The target is a DUF192 domain-containing protein from Sphingomonas, possibly just one domain of it: MLTLTIKSANGPHVFVVERAKTAAEQERGLMYRTDLKPDGGMLFWPYPADGGAPVNANFWMKNTPSPLDILYIRADRTIARIADNTVPFSEAPIPSGEPVGAVLELMGGRSAELGIAEGDRVTWDESAK

The starting binder is a nanobody of 112 residues: EVQLVESGGGLVQAGGSLRLSCVASGITVRTSLLAWYRQPPGNERDWVATIYGDKIAYADSVKGRFTVSRDNAKNTLYLQMNSLEPEDTATYYCWDILTRIWGQGTLVTVSS

Co-folded model of the target and the binder:
């Protein structure tokens, strides 16, 4: 678990998220999860898993029963895109639209509820495992 | 314009049951991607259940006690809540995920 902050126009928003570091963890993501908390989520970092240069990402909702907000994060730690009405169980790819270095998945609806927007800055403790 | 109107909330004792309704207009419940959420007093909205086609999923905290169903002729989504606990006290919302429309909510209070 790690603490992550999104700095939005209306103030900071703090989350305690799981980290998907390895390729296997990133492939599974939040599949089959029914225990996501409102202040929880999953940070896919480094993305891609091998720590290479940022790439265009395509995430999906395969085997994912709860709605998610998928936040694509640039290498400079700003939000590039928010996909905020993801379809549970869908295998249709959801593209980032540009290269990204991290992906954050939150409970569906959470971004709109908190006023989190594209361009907001995201920070986390890089010493976390 | 999509509208969702929840009803059926009220005061119930622990161990009791309630059925909530979400009447929809502007969408077709049979084919829509809908969810139930709840917001306990002083807390954030929390996911309860998803329904999309034949797929239904429940949060761990309500599995075995809550059942989602729909009446396509009445364009209505239901949440049957059994074995209610005080921790189920919340305002319950239905949500159309693709249009991002929420209902106004219906308050459920579970007393011990």
């Amino acid at each position: 678990m790690l603490t992550l902050t999104i700095k939005s126009a209306n103030g900071p928003h703090v989350f305690v998220v799981e980290r998907a570091k390895t390729a296997a963890e990133q492939e599974r993501g939040l599949m089959y999860r029914t225990d996501l908390k409102p202040d929880g989520g999953m940070l896919f970092w480094p993305y891609p898993a091998d720590g290479g240069a940022p790439v265009n990402a395509n995430f999906w909702m395969k085997n994912t029963p709860s709605p998610l907000d998928i936040l694509y994060i640039r290498a400079d730690r700003t939000i590039a895109r928010i996909a905020d009405n993801t379809v549970p169980f869908s295998e249709a790819p959801i593209p980032s639209g540009e290269p990204v270095g991290a992906v954050l998945e939150l409970m569906g609806g959470r971004s709109a509820e908190l006023g989190i927007a594209e361009g907001d800055r995201v920070t986390w403790d890089e010493s976390a495992k | 314009e999509v509208q969702l109107v929840e009803s059926g909330g009220g005061l119930v004792q622990a161990g009791g049951s309630l059925r909530l309704s979400c009447v929809a207009s502007g969408i077709t419940v049979r084919t829509s991607l809908l969810a139930w959420y709840r917001q306990p007093p002083g807390n954030e909205r929390d996911w309860v259940a998803t329904i999309y086609g034949d797929k239904i999923a429940y949060a761990d905290s309500v599995k075995g006690r809550f059942t989602v169903s729909r009446d396509n002729a009445k364009n209505t989504l239901y949440l049957q809540m059994n074995s209610l606990e005080p921790e189920d006290t919340a305002t319950y919302y239905c949500w159309d995920i693709l249009t991002r429309i929420w209902g106004q909510g219906t308050l459920v209070t579970v007393s011990s």

The site consists mostly of target loops: T34 to P38, P65 to P67, D84 to F89, and G108 and G109. The target's M107 joins them from a strand, and its R110 and E113 from a helix. The nanobody meets this surface with its framework and its three binding loops, CDR1, CDR2 and CDR3. Numbering runs sequentially along each chain and follows no antibody scheme.

Every structure and binding effect here is computed, and nothing has been measured. Each round makes swaps in the baseline, the best binder so far.

## Round 1: K55W and W95F

With K55W and W95F, does predicted binding tighten or loosen? It loosens sharply, and the swaps are dropped.

In the baseline, K55 of CDR2 rests against the target's F89, while W95 of CDR3 covers the target's P67, G108 and G109. Glycines leave backbone exposed, a natural seat for a broad, flat ring. Phenylalanine may cover too little of it, but the variant has no reliable placement, and either swap could be responsible.

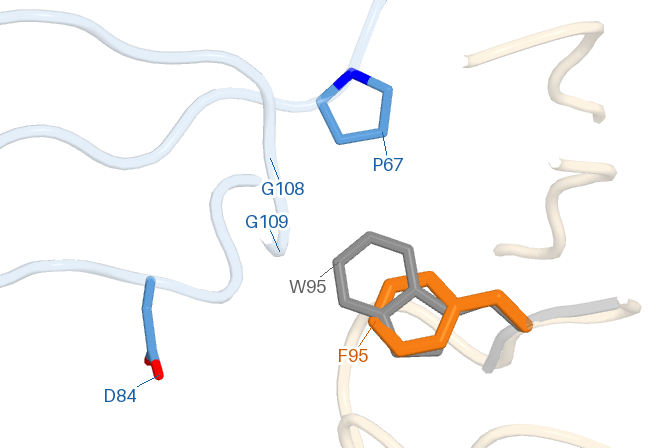
W95F near the target's P67, D84, G108 and G109, with the variant laid onto the earlier pose, the old side chain gray, the new one orange and target residues blue. Each close-up shows one of several predicted models, with close polar atoms joined by dashes; some don't hold up in repeat predictions, and the text doesn't count them.

## Round 2: L33I and L98D

Would a binder carrying L33I and L98D hold on more firmly? No, far less firmly, according to the prediction.

L33 of CDR1 lies against the target's V87 and P88, and the backbone of L98 in CDR3 hydrogen-bonds to the target's N85. Isoleucine moves a branch toward the backbone, and aspartate introduces a charge. With no dependable complex to inspect, we cannot separate their effects.

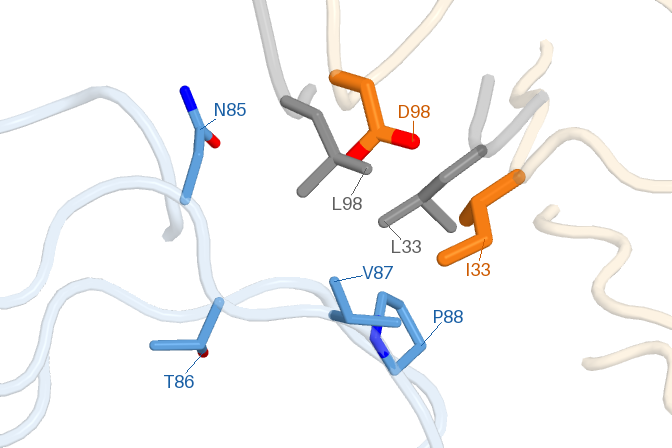
L33I and L98D with the target's N85, T86, V87 and P88.

## Round 3: T50H and R100V

How do T50H and R100V affect the bound state? The modelled complex is greatly destabilised.

T50 of CDR2 hydrogen-bonds to the backbone of the target's P65 and touches its P88. R100 of CDR3 lies along the target's D84 and N85, forming a salt bridge with D84. Histidine is bulkier than threonine, and valine cannot make a salt bridge. Either might explain why no clear binding position emerges.

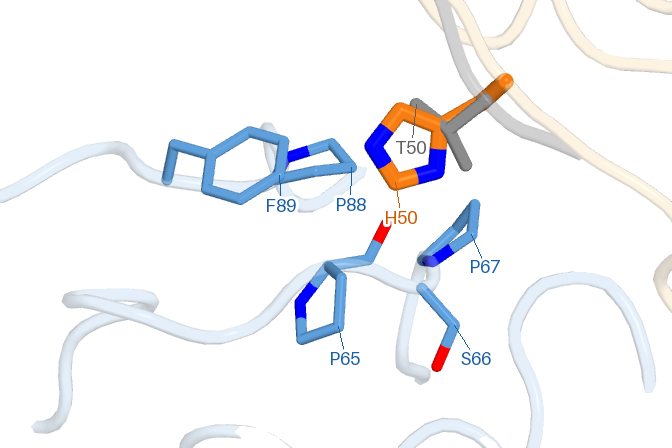
T50H, laid onto the earlier pose, with the target's P65, S66, P67, P88 and F89.

## Round 4: I97G

Is I97G likely to compromise the binder's hold? Yes, the expected loss is severe.

I97 of CDR3 fits against the target's P67, N85 and P88, where the proline rings offer nonpolar surface. Glycine removes the side chain and makes the loop more flexible. The variant's position becomes uncertain, suggesting that this hydrophobic filling helps anchor it.

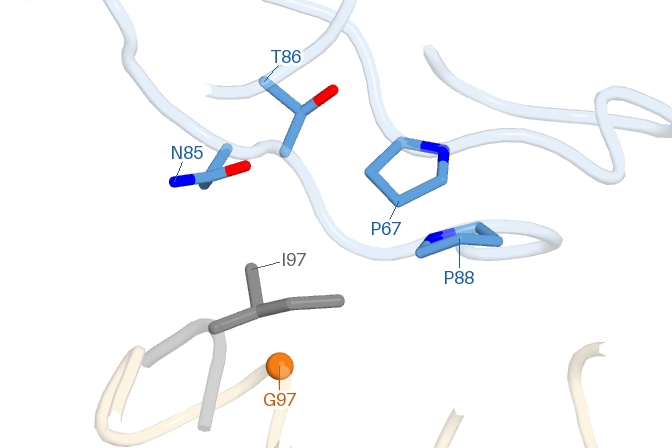
I97G with the target's P67, N85, T86 and P88.

## Round 5: L33Q and W95Y

How should we rate L33Q together with W95Y? Very harmful to predicted binding.

Glutamine puts a polar amide where leucine meets the target's nonpolar V87 and P88. Tyrosine offers a smaller ring than tryptophan to the target's P67, G108 and G109. Both are plausible costs, but the variant yields no trustworthy structure, and neither swap is tested alone.

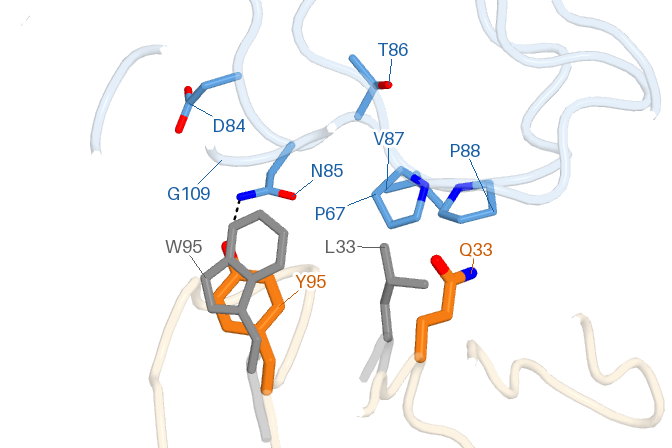
W95Y and L33Q with the target's P67, D84, N85, T86, V87, P88 and G109.

## Round 6: L98A

Would we regret ordering L98A? Probably, since computed binding gets much worse.

L98 bonds to the target's N85 through its backbone, which alanine also has, yet the binder loses its well-defined placement. That contact does not explain the result. Perhaps leucine helps CDR3 keep its shape.

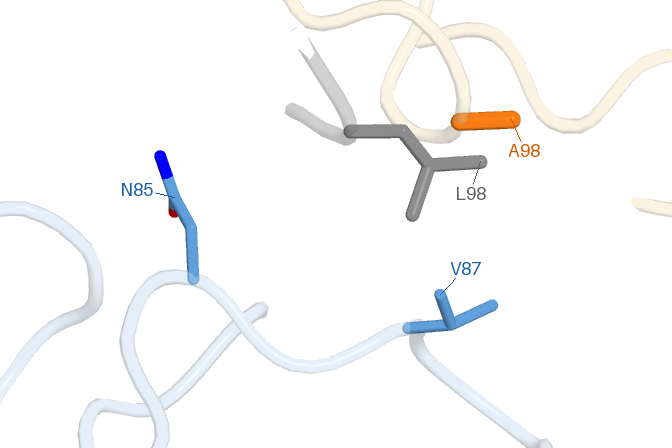
L98A with the target's N85 and V87.

## Round 7: K55F

Does K55F tighten or loosen the modelled grip? It loosens it a great deal.

The binder's K55 touches the target's F89, so we might hope for two rings stacking. Instead, no convincing complex forms. Lysine's flexible chain can lie along a ring while keeping its charge in water, an arrangement a rigid aromatic may be unable to copy.

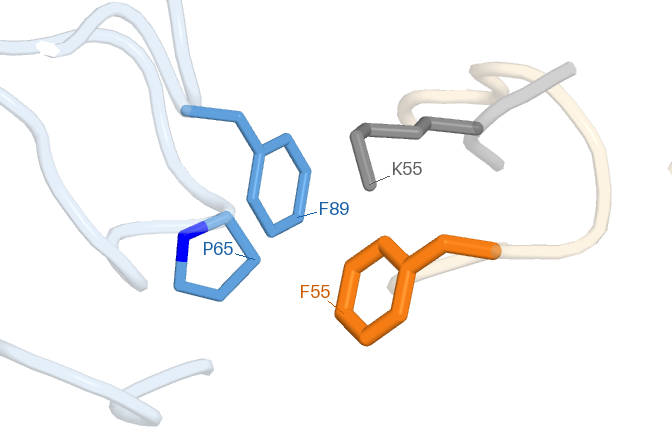
K55F with the target's P65 and F89.

## Round 8: K55N and L98P

Would K55N and L98P give a firmer hold? No, the predicted hold is far weaker.

Asparagine has less reach toward the target's F89 than lysine. Proline restricts the backbone and removes its NH, just where CDR3 hydrogen-bonds to the target's N85. The variant cannot be placed with confidence, and the blame cannot be divided.

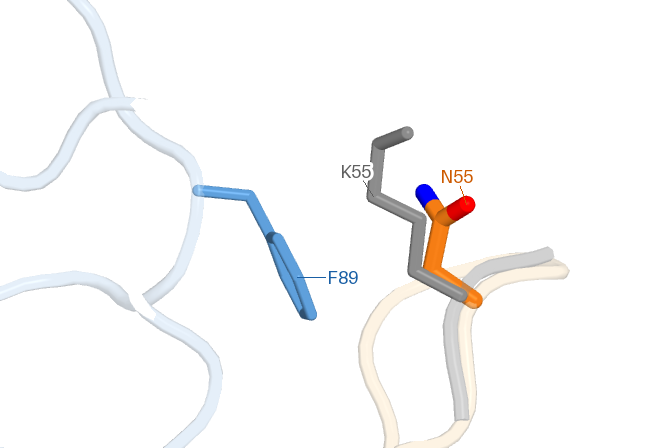
K55N, laid onto the earlier pose, with the target's F89.

## Round 9: W95D

What does W95D do to the bound state? It strongly destabilises it in the prediction.

A short, charged side chain replaces the ring covering the target's P67, G108 and G109, and no settled binding position remains. With this swap tested alone, we have better grounds to infer that the patch suits a broad, largely nonpolar partner.

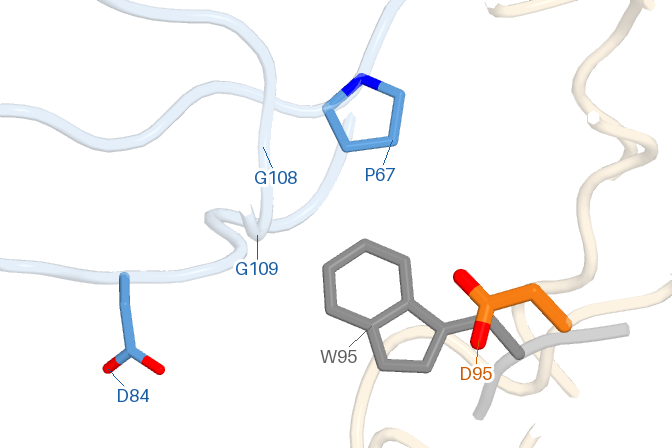
W95D with the target's P67, D84, G108 and G109.

## Round 10: I56T and L98F

Are I56T and L98F likely to compromise the hold? Yes, it is expected to weaken drastically.

I56 of CDR2 has no steady contact with the target, while L98 supplies the backbone bond to the target's N85. Their replacements leave the placement in doubt, and the old contacts do not say why. Every replacement for L98 so far accompanies a large loss, though only alanine is tested alone.

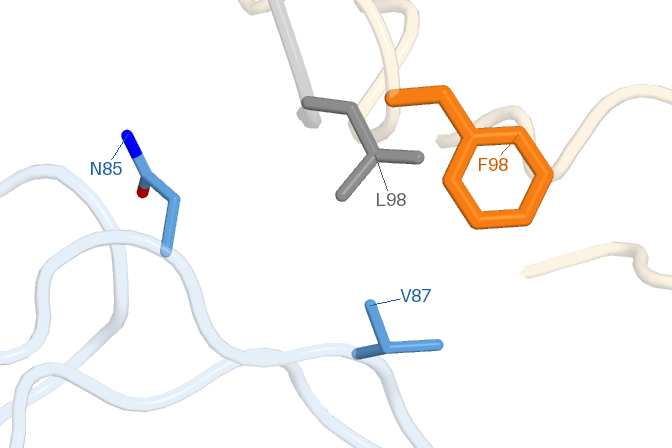
L98F with the target's N85 and V87.

## Round 11: R100E

What rating does R100E earn? Highly damaging, going by the computed result.

The binder's R100 pairs with the target's negatively charged D84. Glutamate reverses the binder's charge, presumably turning attraction into repulsion, and the variant finds no credible position on the target.

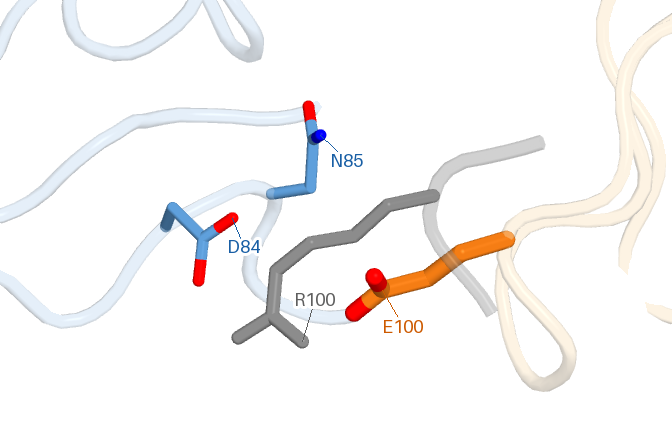
R100E with the target's D84 and N85.

## Round 12: A57I

Is A57I an order we would regret? Very likely, as predicted binding falls steeply.

A57 of CDR2 sets its methyl group against the target's P65. Isoleucine offers more hydrophobic surface, but that helps only where there is room. Crowding is a reasonable guess, although the new complex is too uncertain to confirm it.

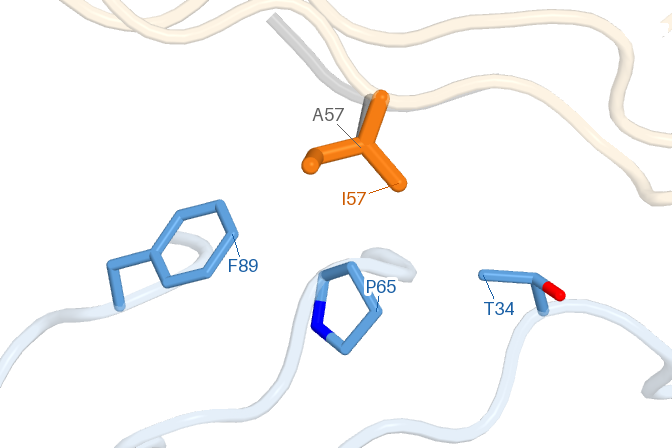
A57I with the target's T34, P65 and F89.

## Round 13: L33V and Y58L

With L33V and Y58L, is the modelled binding tighter or looser? Much tighter, and this variant becomes the baseline.

The binder's V33 keeps the contact with the target's V87 but gives up the one with its P88. At position 58 in CDR2, leucine only grazes the target's T34, as tyrosine does. These contacts do not explain the gain. A shorter residue at 33 may let the surfaces settle together, but the credit belongs to the pair.

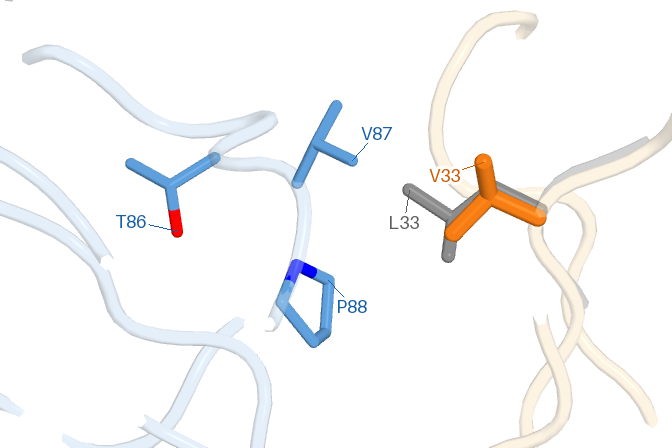
L33V with the target's T86, V87 and P88.

## Round 14: K55R and L58F

Would K55R and L58F make the binder hold more firmly? No, the predicted hold is about the same, and the baseline stays.

The binder's R55 rests on the target's F89 just as lysine does, and its F58 merely brushes the target's T34. Arginine shares lysine's length, flexibility and positive charge, which may be why it is tolerated where phenylalanine is not.

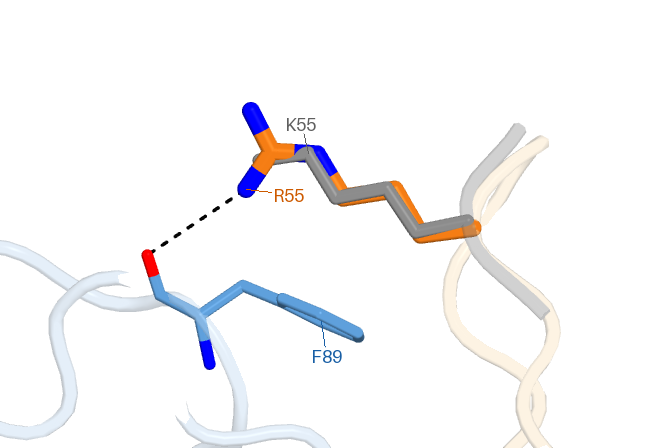
K55R with the target's F89.

## Round 15: L58N

How does L58N affect the bound state? It is essentially unaltered in the model, so we keep leucine.

Both side chains make only glancing contact with the target's T34. Since nonpolar and polar residues fare alike, position 58 seems to contribute little directly.

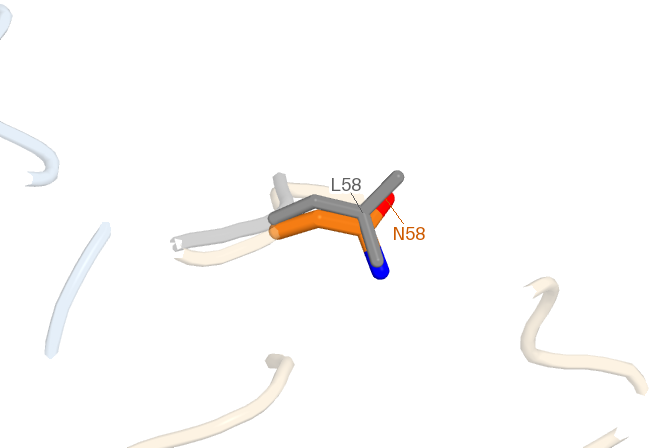
L58N, with no target residue close enough to be drawn.

## Round 16: R100L

Is R100L likely to compromise the grip? Yes, a large loss is predicted.

In this baseline, R100 still forms a salt bridge with the target's D84 and touches its N85. Leucine has no charge to offer, and the placement becomes unreliable. Together with R100E, this suggests that avoiding repulsion is not enough and that the positive partner itself matters.

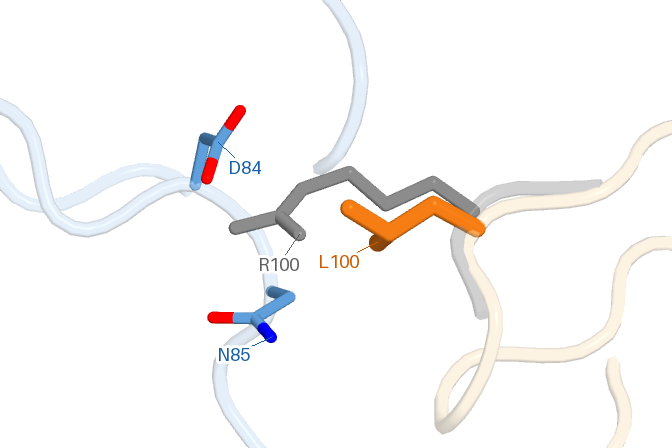
R100L, laid onto the earlier pose, with the target's D84 and N85.

## Round 17: V33A

How should we rate V33A? Beneficial, with a clear gain in predicted binding, so it is carried forward.

Alanine still touches the target's V87. The binder's L98 also regains its backbone hydrogen bond to the target's N85, present at the start but missing from the V33 design. Less bulk at 33 may let CDR3 sit better against this target loop.

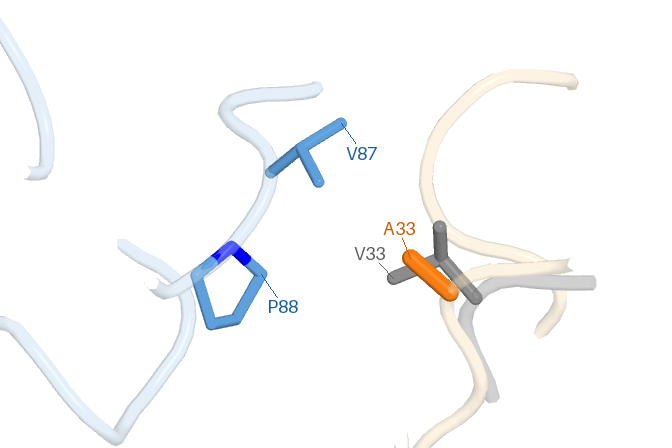
V33A with the target's V87 and P88.

## Round 18: A35L and L58T

Would we regret ordering A35L with L58T? Not really, since computed binding hardly changes, and the baseline stands.

At the binder's position 35 in CDR1, leucine presses against the target's P67, which alanine only skims. The binder's T58 stays marginal to the target's T34. The binder's T50, W95 and I97 gain contacts with the target's F89, N85 and V87, respectively. However, its A33 loses the target's V87, and its Y37 loses both the contact with the target's M107 and the backbone bond to G108. The gains and losses appear to cancel.

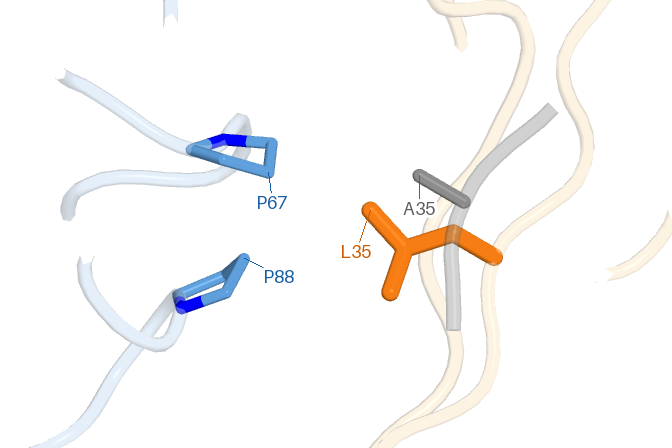
A35L with the target's P67 and P88.

## What the target wants

The best design overall comes from round 17, carries L33A and Y58L relative to the start, and is predicted to bind far better, with a confidently modelled interface: EVQLVESGGGLVQAGGSLRLSCVASGITVRTSALAWYRQPPGNERDWVATIYGDKIALADSVKGRFTVSRDNAKNTLYLQMNSLEPEDTATYYCWDILTRIWGQGTLVTVSS

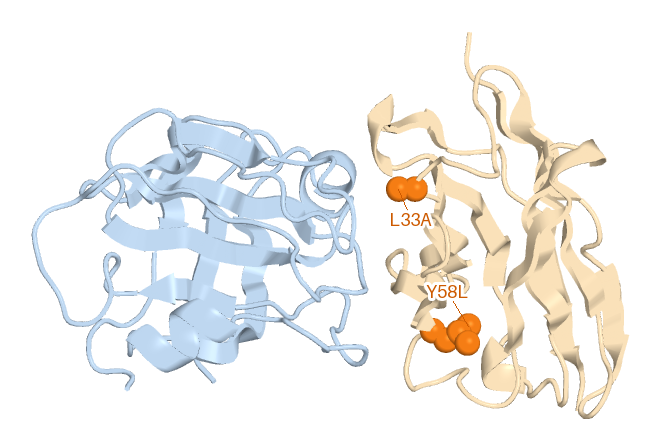
The whole final complex, with the target pale blue, the binder pale orange and side chains that differ from the start as orange spheres.

The predictions favor keeping the binder's CDR3 intact. That means broad W95 over the target's P67, G108 and G109, hydrophobic I97 against its P67 and P88, L98 beside its N85 and V87, and positive R100 paired with its D84.

In the other loops, they favor small side chains at binder position 33, facing the target's V87, and at 57, facing its P65. Position 55 suits a long, flexible lysine or arginine against the target's F89, while 58 accepts varied chemistry. T50 is worth keeping for its bond to the target's P65 backbone, though it is never changed alone.

The binder's framework also carries much of the modelled interface. Y37 and W47 meet the target's M107, E44 and R45 its helix, and D60 and K63 its T34. No round tests these positions.

The predictions argue against stripping the side chains at binder positions 95, 97 or 98, removing or reversing the charge at 100, placing a rigid ring at 55, or adding bulk at 57.